Side-chain requirements for a minibinder against a helix-turn-helix regulator

A lone tyrosine is the only aromatic residue in a leucine-rich, largely helical site on the target, a helix-turn-helix transcriptional regulator from Phaeodactylibacter sp. The design set against this site is a 63-residue minibinder with two helices. All structures and binding outcomes described here are computed predictions, not measurements.

Target sequence: MAMYISKNINFLRKGLGFTQGDVAEKIGKTIATVSDYEKGRSLPPLDITVKLCNLFGVTLDELVSRDLAREGYSPQQPLPKEHTDKGNPELLNRLLVQKLEEVAEELKENYPEAYRKLKLEELIRKGK

Starting binder sequence: GSEEPELSKEELERFKRRMRRIMREYSDVGKRHFGGRIPKNIENFYEAIMRALDEELKELEAQ

In the starting model, the binder's first helix runs along the target from that tyrosine, Y111, past V103 and L100 to L92. Its second helix meets target L96, V97 and residues from K117 to G127. Each variant is made from, and compared with, the best design so far, called the baseline. Mutations always refer to the binder.

1. Here Y26->I lowers predicted binding, and the baseline stands. Binder Y26, in the first helix, lies against target L92, L95 and L96, whereas the isoleucine variant cannot be placed reliably. A short, branched side chain probably cannot span these leucines as the ring does.

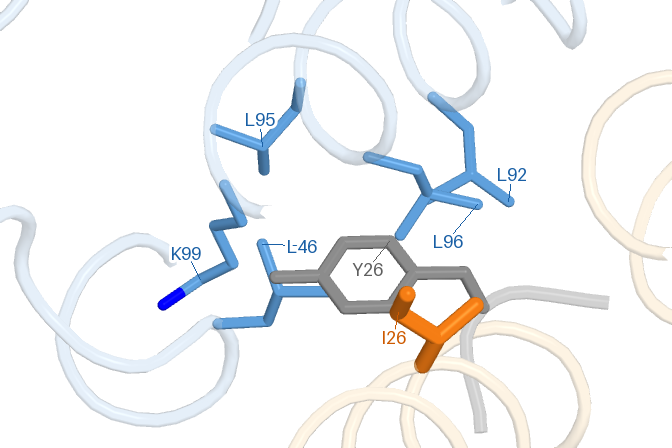
Y26->I near target L92, L95 and L96, with the old side chain in gray, the new one in orange and target residues in blue. These views use one predicted model apiece and draw its polar contacts as dashes; the discussion ignores those that don't recur across predictions.

2. Taken on its own, F45->M appears to favor binding strongly in the prediction, and it enters the baseline. Phenylalanine at this second-helix position contacts target G127; methionine keeps that contact and also reaches I124. Its flexible chain plausibly follows a nonpolar surface that the rigid ring fits less well.

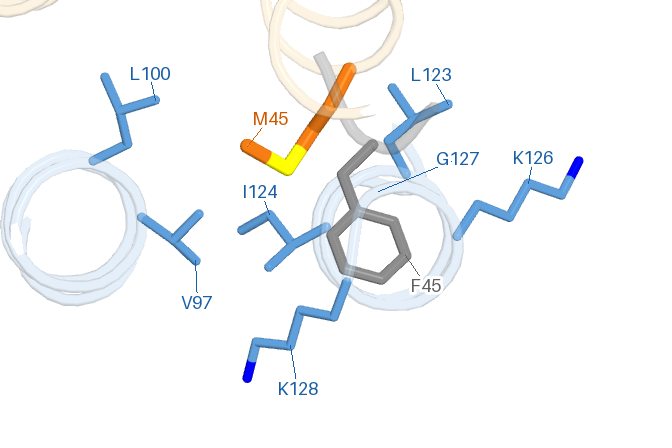
F45->M near target L123, I124 and G127.

3. E4->R can be called neutral for predicted binding and is not retained. In the current baseline, this residue of the binder's N-terminal loop has no stable partner, while arginine forms a salt bridge with target E113. An exposed ion pair on a mobile loop may repay little more than the cost of ordering it.

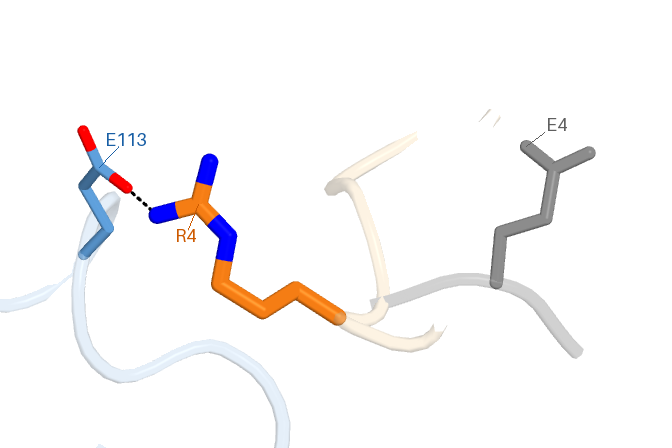
E4->R near target E113, with the old binder superposed on the new pose.

4. The combination of E25->L, G30->R, I42->Q and I49->K is predicted to be highly unfavorable for binding and is discarded. In the baseline, binder E25 hydrogen-bonds to the backbone of target L46 and D47, and G30 grazes target L92. On the second helix, I42 rests against target N93, L96 and V97, and I49 against target L120 and L123. The variant yields no dependable pose. Placing polar groups on these mostly nonpolar patches is a likely cause, although no mutation is isolated.

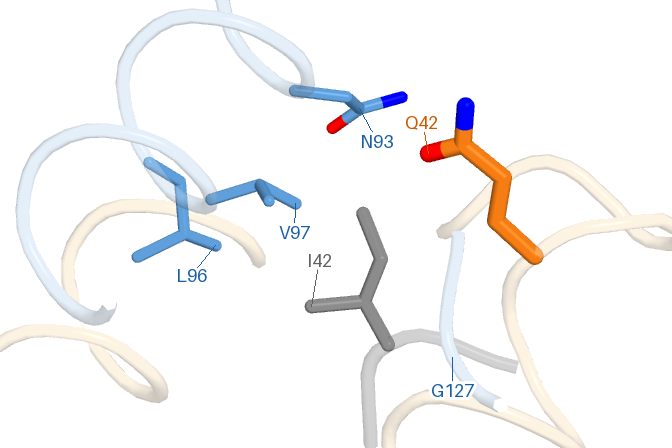
I42->Q near target N93, L96 and V97, with the variant superposed on the earlier design's pose.

5. Here E11->Q, E25->Q, N41->K and I42->A together lower predicted binding sharply, and none is kept. Beyond the E25 and I42 contacts just described, the baseline has binder E11 against target Y111 and binder N41 hydrogen-bonded to the backbone of target G127. The variant's placement is uncertain. Alanine would remove much of the nonpolar bulk at position 42, but this set and the previous one both alter E25 too, so the loss cannot be assigned to I42.

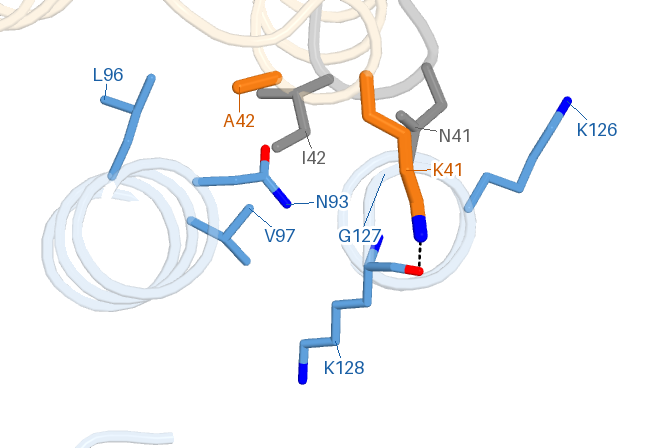
I42->A and N41->K near target N93, L96, V97 and G127.

6. Taken together, E6->Q, R14->H, L53->R and E56->Y appear to disfavor modelled binding strongly, leaving the baseline unchanged. Binder R14 and E56 lose their salt bridges to target E106 and K117, respectively, although the new tyrosine lies against A114 and K117. Binder positions 6 and 53 remain marginal contacts, the latter now bringing a charge beside target L118. Elsewhere, binder E11 gains a hydrogen bond to target Y111, while binder F15 loses contact with E106 and Y111. Lost ion pairs and disturbed packing may both contribute.

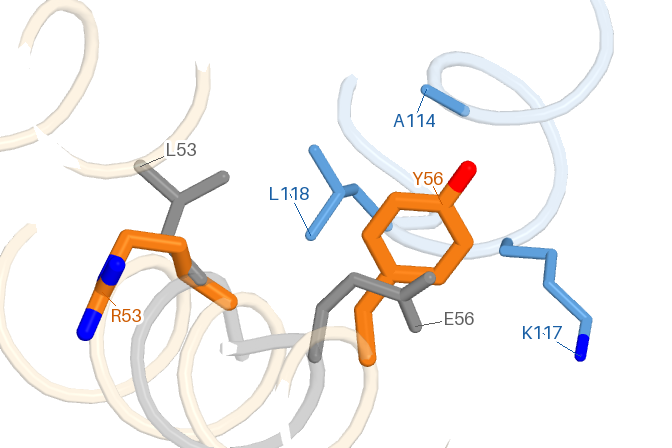
E56->Y and L53->R near target A114, K117 and L118.

7. Y26->M amounts to a large loss in predicted binding and is rejected. The tyrosine in this baseline contacts target L46 as well as L92, L95 and L96, and no reliable complex emerges with methionine. As with isoleucine, hydrophobicity alone seems insufficient for this leucine cluster.

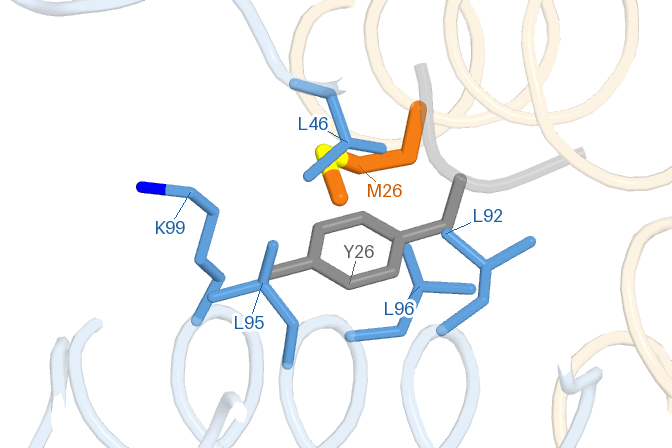
Y26->M near target L46, L92, L95 and L96.

8. M19->F is favorable for predicted binding and joins the baseline. Both side chains at this first-helix position meet target L100 and V103, so the ring may simply fill the same space more completely. Elsewhere, binder L53 settles against target L118, and the salt bridge from binder R14 to target E106 disappears, suggesting that this pair is dispensable.

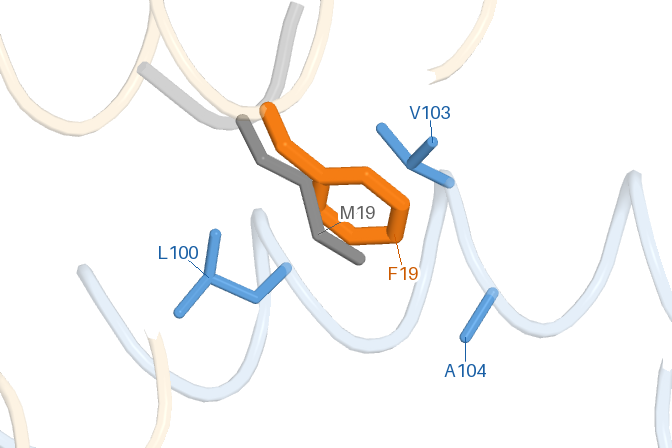
M19->F near target L100, V103 and A104.

9. Here Y26->M, now on the baseline carrying F19, greatly lowers predicted binding and is dropped. Methionine reaches the same target leucines but lacks the hydrogen bond that tyrosine now makes to the backbone of target L95. That bond may matter, but earlier baselines prefer tyrosine without showing it, so the ring's breadth and rigidity offer a more general explanation.

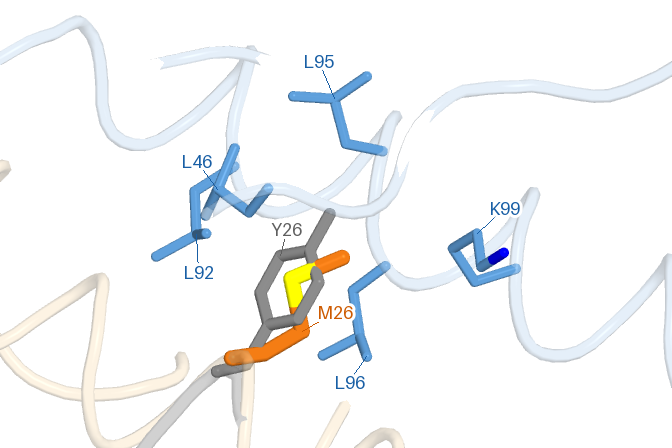
Y26->M amid target L46, L92, L95, L96 and K99.

10. Taken on its own, F15->M appears to disfavor computed binding, so phenylalanine stays. From the first helix, the ring touches target V103, E106, L107 and Y111; methionine retains only V103 and L107. New contacts from binder P5, L7 and F34 do not compensate, which suggests value in a ring broad enough to reach the target's tyrosine.

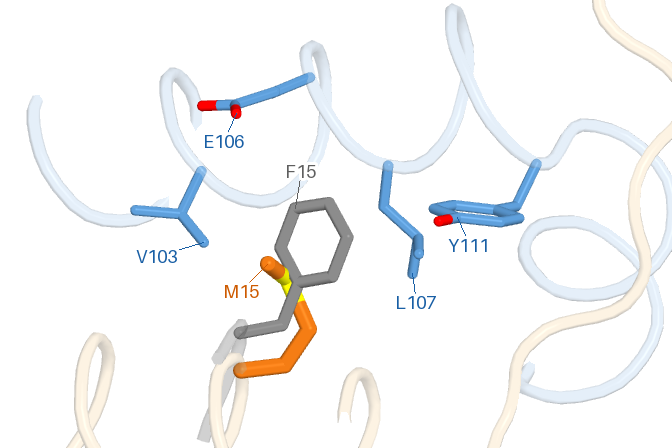
F15->M near target V103, E106, L107 and Y111.

11. P5->G counts as neutral for predicted binding and is not adopted here. Proline and glycine both merely brush target N110 and Y111, consistent with a loop position that contributes little to the interface.

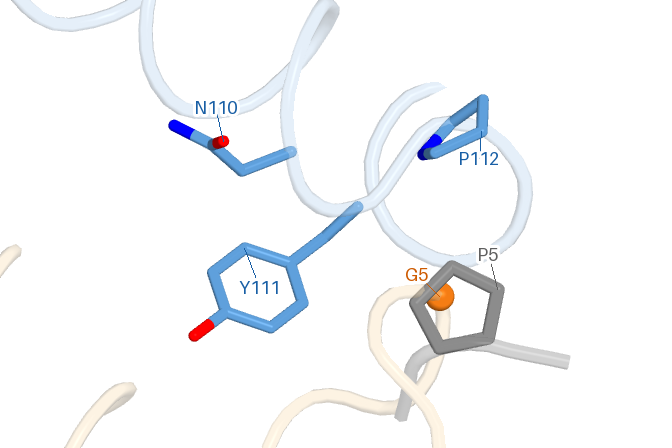
P5->G near target N110, Y111 and P112.

12. E56->H is neutral for modelled binding, and glutamate remains. This second-helix position gives up its contact and salt bridge with target K117 and instead leans on target L118, while binder P5 gains contact with target Y111. These exchanges may offset one another, or the salt bridge may be worth little.

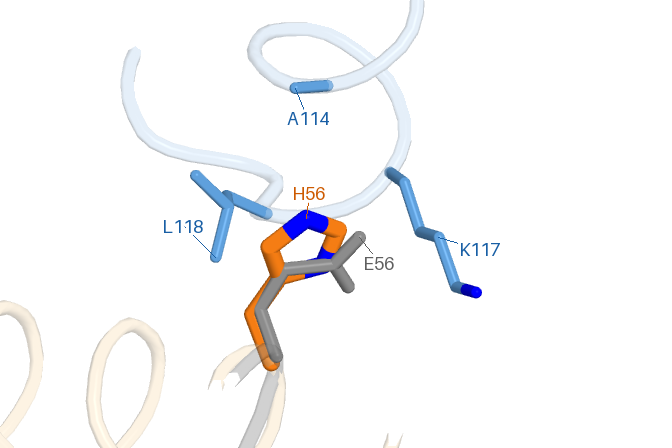
E56->H near target A114, K117 and L118.

13. Here E4->D, E11->R, F15->Y and N41->S jointly lower predicted binding and are set aside. Binder D4 contacts target P112 but sits near the like charge of E113, while binder R11 adds a hydrogen bond to target Y111. The new tyrosine loses contact with target E106, and the serine lacks asparagine's hydrogen bond to the backbone of target G127. Binder L7 and F34 gain contacts. The repulsion or either lost interaction could explain the decline.

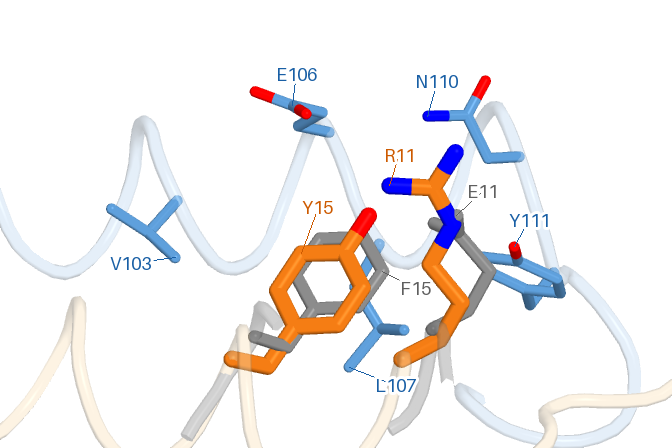
F15->Y and E11->R near target V103, E106, L107 and Y111.

14. Taken on its own, F19->R appears strongly to disfavor predicted binding and is rejected. Phenylalanine covers target L100 and V103, whereas the arginine variant has no well-defined placement. These aliphatic residues offer a charge no partner, so burying arginine there is probably costly.

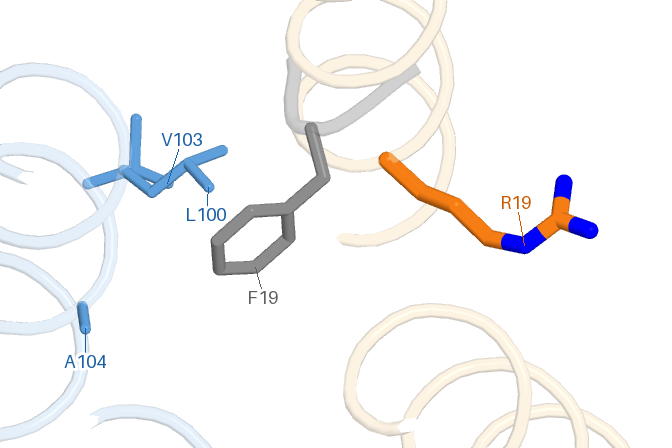
F19->R near target L100, V103 and A104, with the variant superposed on the earlier design's pose.

15. A48->P represents a large loss in computed binding, and alanine is kept. Alanine fits against target L123, which proline only skims, although binder P5, L7 and N41 gain contacts elsewhere. Proline cannot donate a backbone hydrogen bond and probably distorts the second helix.

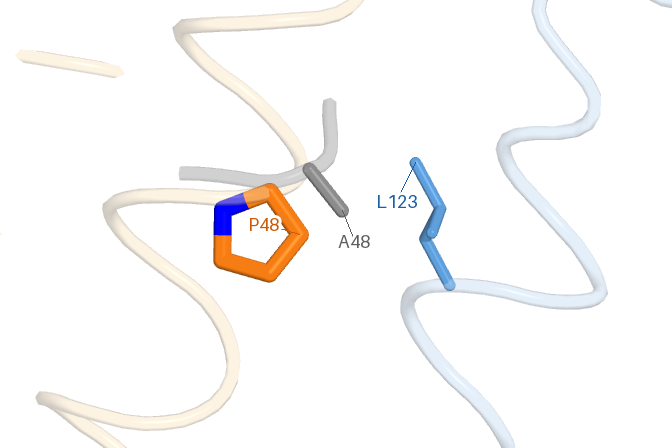
A48->P near target L123.

16. P5->E is neutral for predicted binding and is not carried forward. Glutamate lies against target Y111, where proline makes only a glancing contact. The closer approach brings no evident benefit, again suggesting a permissive loop position.

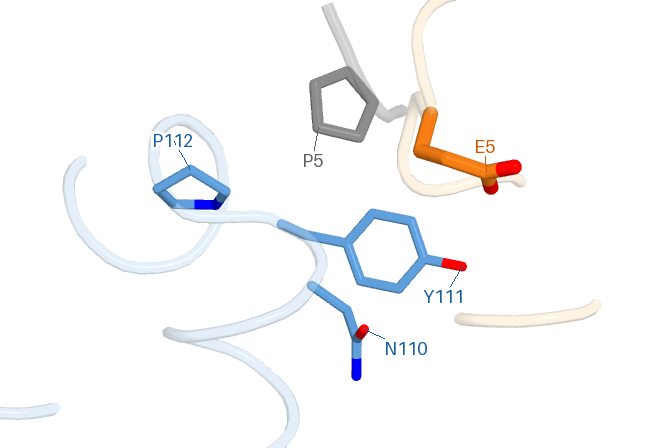
P5->E near target N110, Y111 and P112.

17. Here M45->N lowers predicted binding steeply, so methionine remains. Asparagine keeps the contact with target G127 and hydrogen-bonds to the backbone of L123, but no longer reaches I124. Binder A48 also loses target L123, while binder P5, R14 and F34 gain contacts. Of the side chains tried at position 45, only methionine engages target I124, which may explain its advantage.

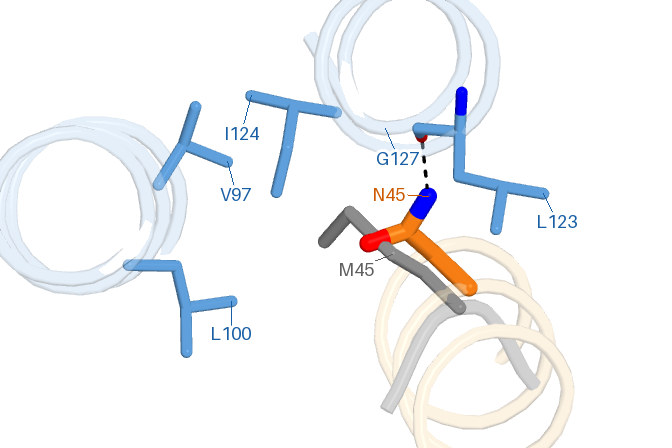
M45->N near target L123, I124 and G127.

18. Taken together, E3->P, P5->G, G30->A and H33->R appear to favor predicted binding, and all enter the baseline. In the binder's loop, position 3 still has no lasting contact and position 5 remains peripheral. In the first helix, A30 newly grazes target L92, and R33 brushes target V50, T84 and K86, where histidine brushes V50, D85 and K86. Such faint contacts do not explain the gain. Alanine may stabilize the helix relative to glycine, but its effect is not isolated.

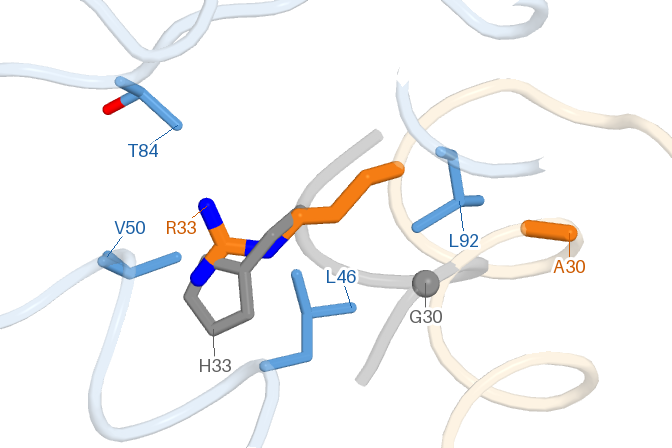
H33->R and G30->A near target L46, V50, T84 and L92.

19. L53->A ranks as a large loss for predicted binding and is not retained. Leucine on the second helix sits against target L118, which alanine scarcely reaches. Binder F15 also loses target E106 and Y111, and binder F19 loses target A104, while new contacts form, including one from F15 to target L120. The leucine may therefore help position both helices on the target.

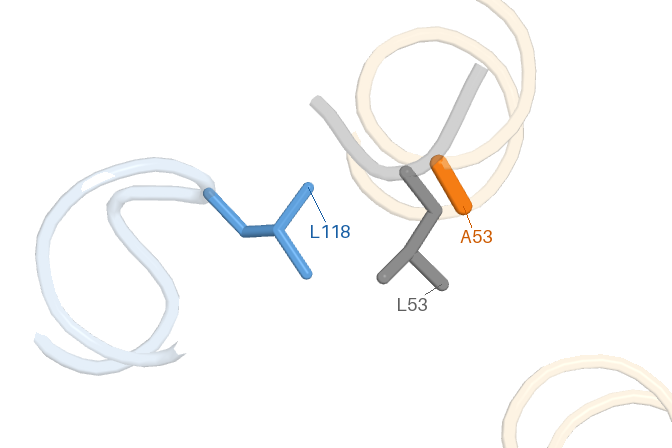
L53->A near target L118.

The best design overall is variant 18, which carries E3->P, P5->G, M19->F, G30->A, H33->R and F45->M. Its interface is modelled with confidence, and it is predicted to bind far better than the starting design.

Final binder sequence: GSPEGELSKEELERFKRRFRRIMREYSDVAKRRFGGRIPKNIENMYEAIMRALDEELKELEAQ

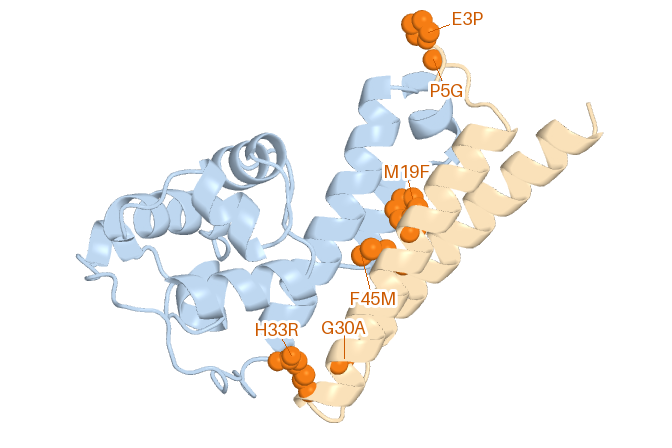
The final complex, with the target in pale blue, the binder in pale orange and side chains that differ from the start as orange spheres.

For this target, the predictions favor a continuous nonpolar face with a particular shape at each position. On the binder's first helix, they favor phenylalanine at 15, reaching from target V103 to Y111, phenylalanine at 19 over target L100 and V103, and tyrosine at 26 across target L46, L92, L95 and L96. On the second, they favor flexible methionine at 45 against target I124, helix-compatible alanine at 48 against target L123, and leucine at 53 against target L118. Binder I42 and I49, and the hydrogen bonds from E25 and N41 to the target backbone, seem worth preserving, although the evidence comes only from combined mutations, as it does for P3, A30 and R33.

Single mutations at binder positions 4, 5 and 56 barely alter predicted binding, even when a salt bridge is made or broken. The predictions instead disfavor charged or polar side chains at 19 and 45, aliphatic replacements for the rings at 15 and 26, truncation at 53, and proline within the second helix at 48.